Q: Which surface of the target, an integrase from Ralstonia, does this antibody Fv cover?

A: Mostly a loop rich in aspartate and isoleucine, together with neighboring strands. Every structure and binding effect discussed here is a computed prediction, not a measurement.

Q: Here are the sequences, numbered sequentially along each chain rather than by an antibody scheme.

Target: MNPMDELKKLMPAVELPQGDAVDLMQVAMLLADYDYARAMTLVAAMRSALMAGDLHSIDDIRFISVNVDGVQWKKPREVIEGVRIDRAELARWLASRDVNLPSTSPALRWVNRR

Starting Fv: VH: QVQLTESGPGLVAPSQSLSITCTVSGFSLTDYGVHWVRQPPGKGLEWLVVIKYNDDKDYNSALKSRLSISKDNSKSQVFLKMNSLQTDDTAMYYCARKSAMDYWGQGTTLTVSS VL: DIELTQSPATLSVTPGDSVSLSCRASQSVDNYLHWYQQKSHESPRLLIKYAKTLESGIPSRFSGSGSGTDFTLSINSVETEDFGMYFCQQSYSPPLTFGGGTKLEIK

Backbone model:
């Protein structure tokens, strides 16, 4: 059994998302058919799009409130970890890009469901 | 389909507390945040508070001392409380989904009057 | 707090006219600016998100432009169902804020 098959067993929750929201890392792995290098290339492209405002995460408020020693502060939202995208937003973005993904991919079909 | 519905008491005396509930369907509160926004009669819109998918909260600082928000993900309900009501709290109260508010409830009217 | 100033307060037009509504922010909000329509006794309806992105189901006669502090909602060939209030809203920094609105009314 090759290492990629073992990795897929360790990630049993990486099946097609049940709802309309998905974790950015999860969907990148699914779209890349668990090819880590391709997934990270896709993540980098999505990260750049988030920073440029061409792609938006769920509840995308650019600044967040934090509490430090009882004082409220605002800081820029981190745009990489814990980022969630809804299906319709991802479909819109993928349609606007020349993304080299298999047309038969179950994840791509899920993204493009109406 | 995505739907939000507010329910509240309608008429309340000054100095009392408001409790209103937003019941959602067609999406999960573990996927999307819910905002509360109010609109006094014939006036503009005022943002009150958000509760995010991960239970993080952010408040309008002018009202924070009087507001509390919570949710029950399994019941698909968001709860807003506002203390120390005044006559100028009279407004239509809406719940809405996401920070670019793509779905709104029909609103519930609160009248604060003796 | 980020203040959004909409102008004009009222815009009277004939169906078929093309119009532009202005929203100015007191500081940069990048593209975190959204446009809503509100008709009498109805909830707001999202038209444009992130300055320029047309919401699904919204007619293509609506468009948005701008970034930073100056934003415009354009309606190409106003139809009778377009009359009502228009609000801009920023989601750049809490508290989230709305503009005072522009009333689009029949001349």
């Amino acid at each position: 059994m090759n290492p990629m098959d073992e990795l897929k067993k360790l990630m049993p929750a990486v099946e097609l998302p049940q709802g309309d929201a998905v974790d950015l890392m999860q969907v990148a792995m699914l779209l890349a058919d668990y090819d880590y290098a391709r997934a990270m290339t896709l993540v980098a492209a999505m990260r750049s799009a988030l920073m440029a405002g061409d792609l938006h995460s769920i509840d995308d408020i650019r600044f967040i409130s934090v509490n430090v020693d009882g004082v409220q502060w605002k800081k820029p939202r981190e745009v990489i970890e814990g980022v969630r995208i809804d299906r319709a937003e991802l479909a819109r973005w993928l349609a606007s890009r020349d993304v080299n993904l298999p047309s038969t991919s179950p994840a791509l079909r899920w993204v493009n469901r109406r | 389909q995505v739907q939000l519905t507010e329910s509240g008491p309608g008429l309340v005396a000054p100095s009392q507390s408001l409790s209103i509930t937003c019941t959602v369907s067609g999406f999960s509160l573990t996927d999307y945040g819910v905002h509360w926004v109010r609109q006094p009669p014939g006036k503009g819109l005022e943002w009150l508070v958000v509760i995010k998918y991960n239970d993080d909260k952010d408040y309008n600082s002018a009202l924070k001392s009087r507001l509390s928000i919570s949710k029950d993900n399994s019941k698909s309900q968001v709860f807003l409380k506002m203390n120390s009501l005044q006559t100028d709290d009279t407004a239509m109260y809406y719940c809405a989904r996401k920070s670019a508010m793509d779905y709104w409830g029909q609103g519930t009217t609160l009248t604060v009057s003796s | 707090d980020i203040e959004l100033t909409q102008s004009p307060a009222t815009l009277s037009v004939t169906p078929g006219d093309s119009v532009s509504l202005s929203c100015r922010a007191s500081q940069s909000v990048d593209n975190y600016l959204h446009w809503y329509q509100q008709k009498s006794h109805e909830s707001p309806r999202l038209l444009i998100k992130y300055a320029k992105t047309l919401e699904s189901g919204i007619p293509s006669r609506f468009s948005g432009s701008g970034s930073g502090t100056d934003f415009t909602l354009s309606i190409n060939s106003v139809e009778t169902e377009d009359f009502g209030m228009y609000f801009c809203q920023q989601s750049y920094s809490p508290p989230l804020t709305f503009g005072g609105g522009t009333k689009l009314e029949i001349k």

Each step modifies the best design so far, the baseline. What does light-chain P94I do in CDR-L3?

A: It is predicted to stabilize the complex and becomes the baseline. Proline rests on target I61. Isoleucine also reaches target I64 and forms a backbone-to-backbone hydrogen bond with F63, while another backbone bond moves from K74 to S65. The gain plausibly comes from extra nonpolar contact and a backbone NH, which proline lacks.

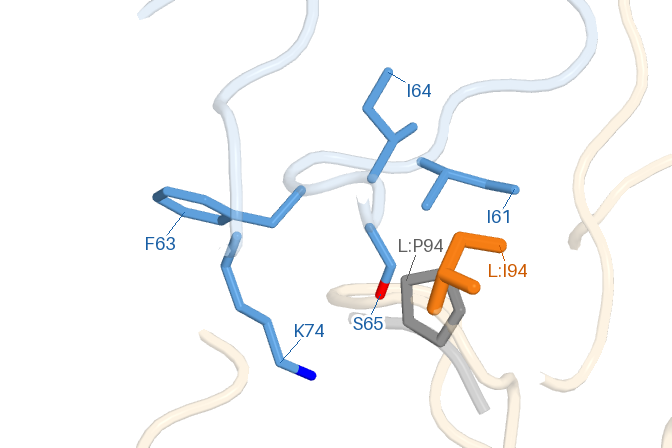
Light-chain P94I, old side chain gray and new orange, with target I61, F63 and I64 in blue. Dashes in these pictures mark polar contacts in a single prediction; the discussion ignores those that don't recur across predictions.

Q: What about heavy-chain K52Y with light-chain Y32R and S91T?

A: The trio comes out ahead in the prediction and is carried forward. In CDR-H2, heavy-chain Y52 lies against target D59 and I61, where lysine had no steady partner. In CDR-L1, light-chain R32 turns tyrosine's hydrogen bond with target D60 into a salt bridge, though it gives up H56 and sits near the positive R62. Light-chain 91 only grazes the loop either way. No single edit can take the credit.

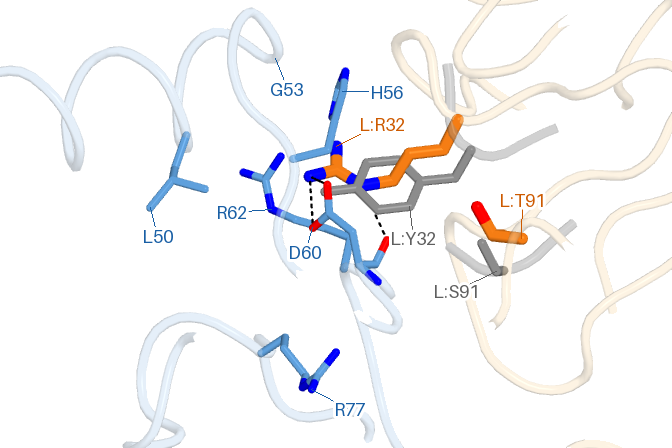
Light-chain Y32R and S91T near target H56, D60 and R62.

Q: And heavy-chain D31K and Y53F with light-chain I94P?

A: They are strongly disfavored by the calculation, and no reliable pose emerges. The edits remove heavy-chain D31's salt bridge to target R84, the heavy-chain Y53 hydroxyl that can bond to the target G82 backbone, and the light-chain isoleucine. Lysine might repel R84, but the effects cannot be separated.

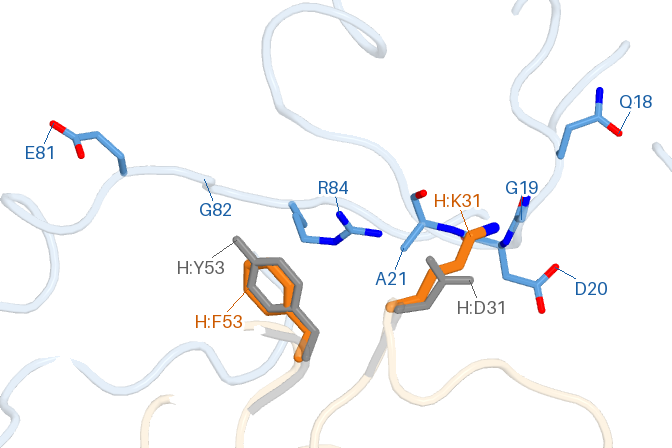
Heavy-chain D31K and Y53F, overlaid on the baseline pose, near target D20, G82 and R84.

Q: How does light-chain I94F fare?

A: It is predicted to weaken binding, so isoleucine stays. Phenylalanine keeps target I61 but loses I64 and the backbone bonds to F63 and K74. Light-chain Y92 loses its F63 backbone bond too, suggesting that the ring disturbs the pairing of the backbones.

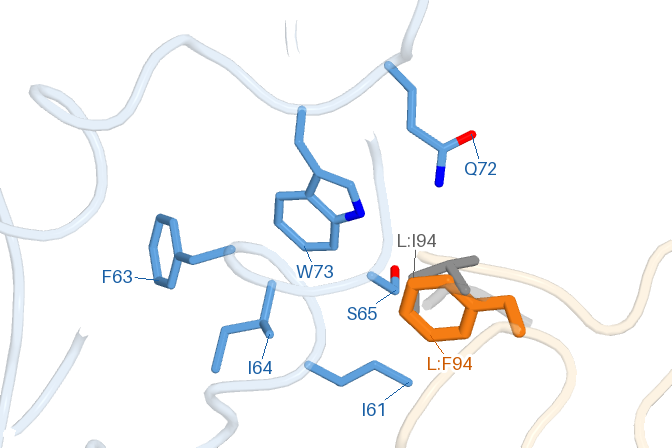
Light-chain I94F beside target I61, F63 and I64.

Q: What happens with heavy-chain S99Y in CDR-H3?

A: It falls far behind in the prediction. Serine nestles against target D59 and I61, with hydrogen bonds to D59 and the D60 backbone. Tyrosine touches D59 and D60 without those bonds, the pose shifts, and heavy-chain Y32 loses target D20 and D86. The space seems too tight for a ring.

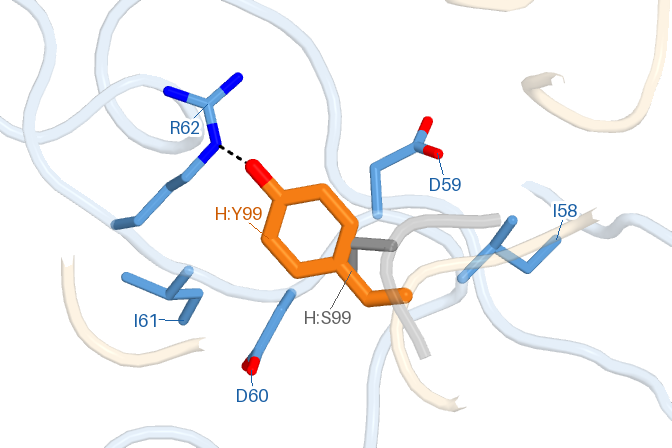
Heavy-chain S99Y beside target D59, D60 and I61.

Q: And heavy-chain G33N in CDR-H1?

A: The calculation strongly disfavors it. Glycine bonds to target D59 through its backbone. Asparagine touches and bonds to D59 as well, but the backbone bond goes, as does heavy-chain D31's bond to target D20. A side chain here probably hinders the close approach glycine allows.

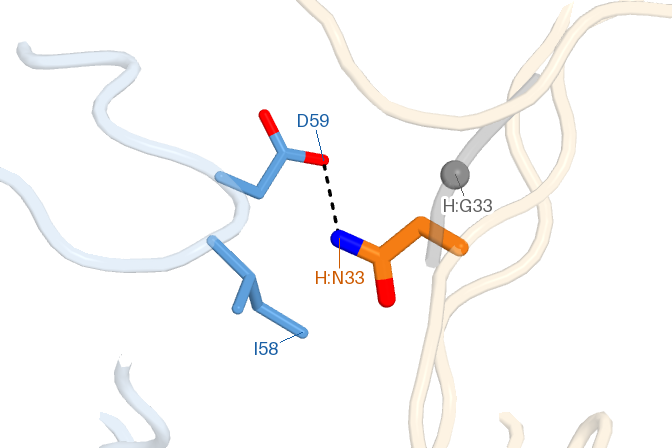
Heavy-chain G33N near target I58 and D59.

Q: What does light-chain Y92I do in CDR-L3?

A: It is predicted to strengthen binding and joins the baseline. Isoleucine preserves the backbone bonds to target R62 and F63 and the side-chain contact with F63. Both this position and light-chain R32 stop leaning on R62. A compact nonpolar group may fit better, though the contacts alone do not explain the gain.

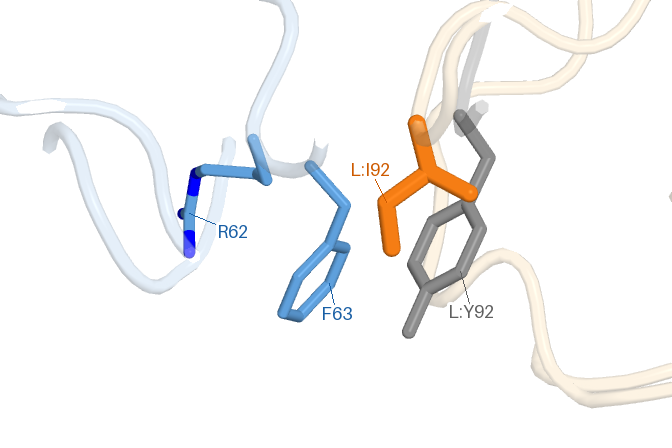
Light-chain Y92I beside target R62 and F63.

Q: What if light-chain I94P is made alone?

A: It is predicted to destabilize the complex greatly. Proline retains target I61 and gains a backbone bond to K74, but surrenders I64 and the F63 backbone bond. This mirrors the first step and supports the same explanation.

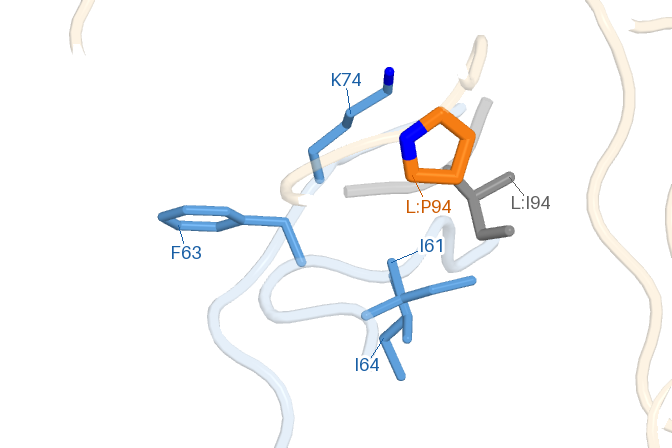
Light-chain I94P near target I61, F63, I64 and K74.

Q: How about heavy-chain D31P in CDR-H1?

A: That comes out far behind in the prediction. Aspartate pairs with target R84, touches A21 and bonds to the D20 backbone, despite D20's like charge. Proline merely brushes D59 and R84, and neighboring heavy-chain Y32 loses target D86. Both the lost charge and proline's rigidity could contribute.

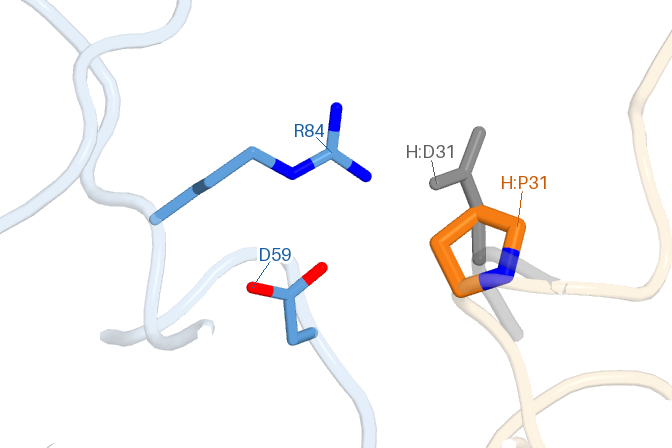
Heavy-chain D31P near target D59 and R84, with the old binder overlaid on the new pose.

Q: And light-chain T53Q in CDR-L2?

A: Predicted binding is essentially unchanged, and the baseline keeps threonine. Threonine touches target H56, whereas the longer glutamine reaches R92 and hydrogen-bonds to it. One contact apparently offsets the other.

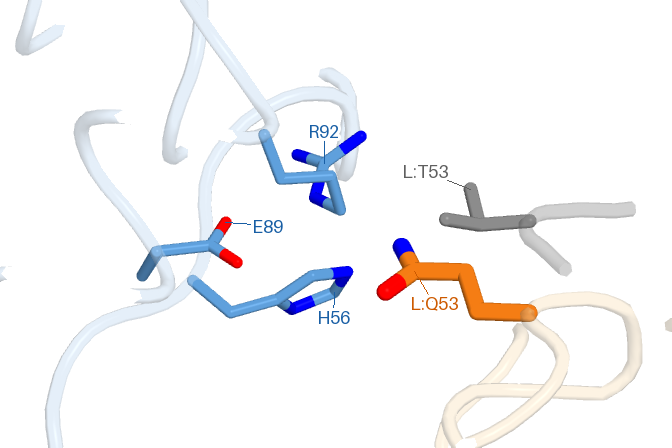
Light-chain T53Q near target H56 and R92.

Q: What about heavy-chain T30I and Y52F with light-chain I92S?

A: The combination is disfavored by the calculation. Heavy-chain 30 loses its faint touch on target R84, and heavy-chain F52 holds I61 but not D59 or R77. Light-chain S92 hardly meets target F63 and lacks the backbone bonds. The pose also shifts, and the loss cannot be assigned to one edit.

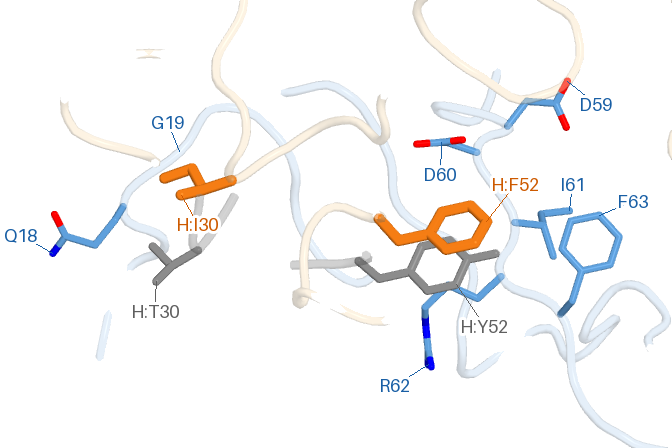
Heavy-chain Y52F and T30I, with target G19, D59 and I61.

Q: And heavy-chain T30F by itself?

A: It is predicted to destabilize the complex. Either residue only skims target R84, so direct contacts do not explain this. The effect may pass through CDR-H1, since heavy-chain D31 loses its bond to the target D20 backbone.

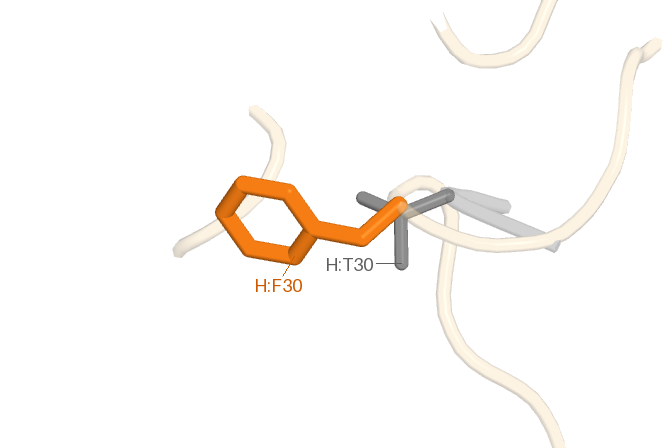
Heavy-chain T30F, with no target residue close enough to be drawn.

Q: What do light-chain T91S, I92Y and I94P do together?

A: They are predicted to weaken binding sharply. This restores the starting CDR-L3. Position 91 stays marginal and tyrosine regains target R62, while proline again forfeits I64 and the F63 backbone bond. Proline's large penalty on its own makes it a likely contributor.

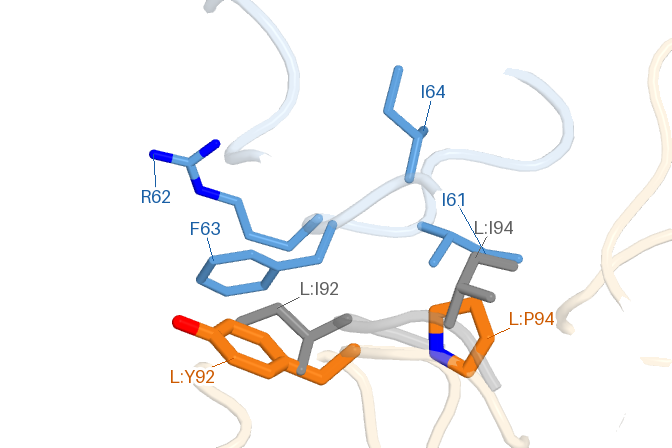
Light-chain I92Y and I94P along target I61, R62, F63 and I64.

Q: How do heavy-chain Y32N and light-chain K49I and Y50F fare?

A: They land far behind in the prediction, without a dependable pose. In the baseline, heavy-chain Y32 in CDR-H1 spans target D20, I58 and D86 and hydrogen-bonds to D86. Light-chain Y50 lies against target H56, which light-chain framework residue K49 scarcely reaches. Losing the heavy-chain ring is a plausible cause, but it is not isolated here.

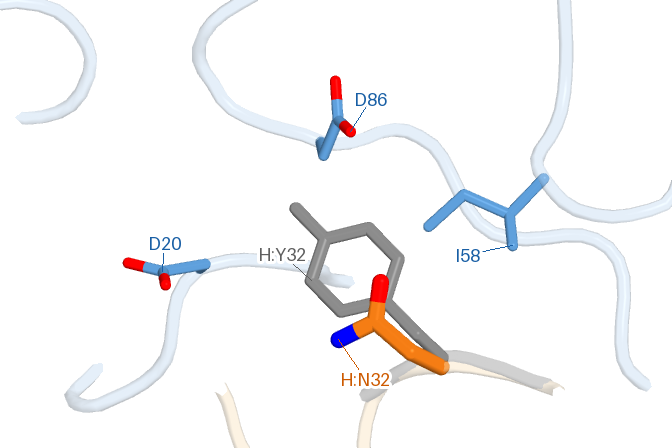
Heavy-chain Y32N, overlaid on the baseline pose, near target D20, I58 and D86.

Q: And heavy-chain Y32Q alone?

A: It is heavily disfavored by the calculation, which again finds no trustworthy pose. An amide can form hydrogen bonds, but presumably cannot replace a ring that covers target I58 while presenting a hydroxyl to D86.

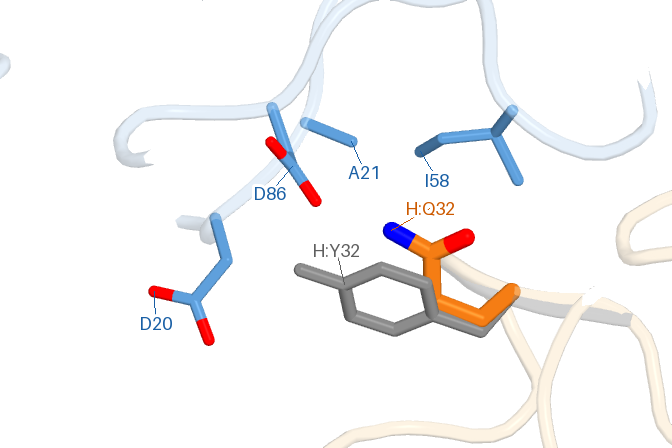
Heavy-chain Y32Q, overlaid on the baseline pose, near target D20, I58 and D86.

Q: What does light-chain I92D do?

A: It comes out behind in the prediction. Aspartate keeps the backbone bonds and adds a salt bridge to target R62, but abandons side-chain contact with F63. Light-chain N31 also loses its bond to the target G53 backbone. Nonpolar contact appears more valuable here than a charge pair.

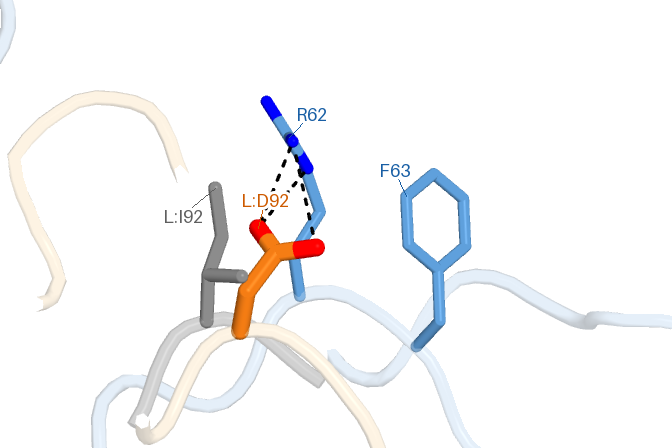
Light-chain I92D beside target R62 and F63.

Q: What about heavy-chain K98R in CDR-H3?

A: Binding is predicted to weaken. Both residues lie against target I58, but the salt bridge moves from D86 to E89. Lysine's reach seems better matched to D86, so keeping the charge is not enough.

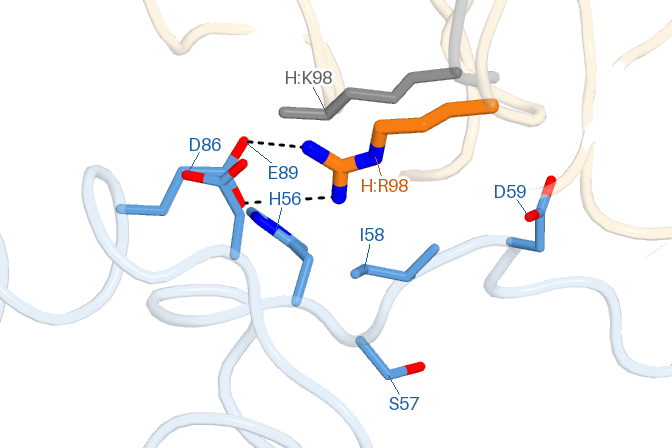
Heavy-chain K98R near target I58, D86 and E89.

Q: And heavy-chain S99F with light-chain T53N and T91G?

A: The calculation strongly disfavors them and yields no credible pose. They replace the serine against target D59 and I61, the threonine touching H56 and the threonine skirting D60 to R62. Crowding at heavy-chain 99 would agree with the tyrosine result, though the other edits may contribute.

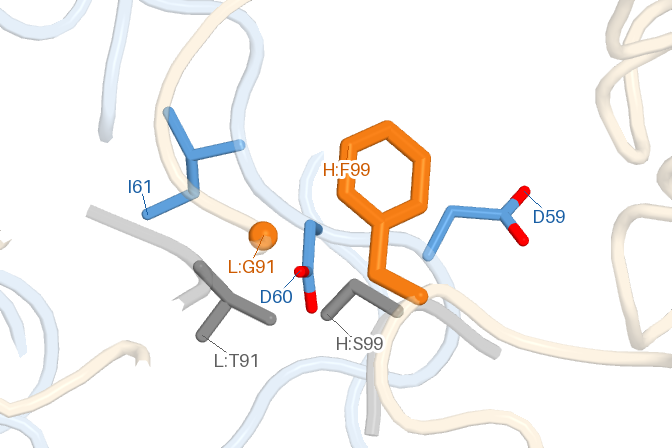
Heavy-chain S99F and light-chain T91G near target D59, D60 and I61.

Q: Which design comes out best overall?

A: The baseline carrying heavy-chain K52Y and light-chain Y32R, S91T, Y92I and P94I. It is predicted to bind far better than the start, with a confidently modeled interface.

Final Fv: VH: QVQLTESGPGLVAPSQSLSITCTVSGFSLTDYGVHWVRQPPGKGLEWLVVIYYNDDKDYNSALKSRLSISKDNSKSQVFLKMNSLQTDDTAMYYCARKSAMDYWGQGTTLTVSS VL: DIELTQSPATLSVTPGDSVSLSCRASQSVDNRLHWYQQKSHESPRLLIKYAKTLESGIPSRFSGSGSGTDFTLSINSVETEDFGMYFCQQTISIPLTFGGGTKLEIK

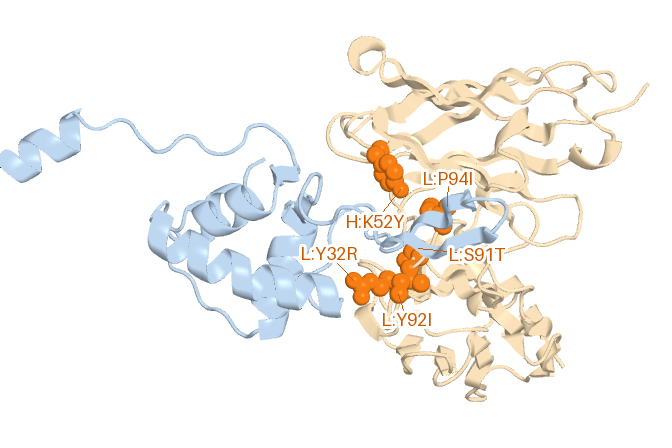
The final complex, target pale blue and binder pale orange, with side chains that differ from the start as orange spheres.

Q: So what does this target want from a binder?

A: Along target I61 to I64, the predictions favor backbone pairing and branched nonpolar side chains, with isoleucine at light-chain 92 and 94. Around target D59 they favor small residues, heavy-chain G33 and S99. Target I58 and D86 suit heavy-chain Y32 and K98, and target R84 suits the acidic heavy-chain D31. Heavy-chain Y52 over target I61 and light-chain R32 opposite target D60 are favored as part of a group.

The predictions argue against proline or phenylalanine at light-chain 94, aspartate at light-chain 92, added bulk at heavy-chain 30, 33 or 99, proline at heavy-chain 31, losing the ring at heavy-chain 32, and arginine at heavy-chain 98. A new hydrogen bond or salt bridge is not expected to help merely by forming, since what it displaces can matter as much or more.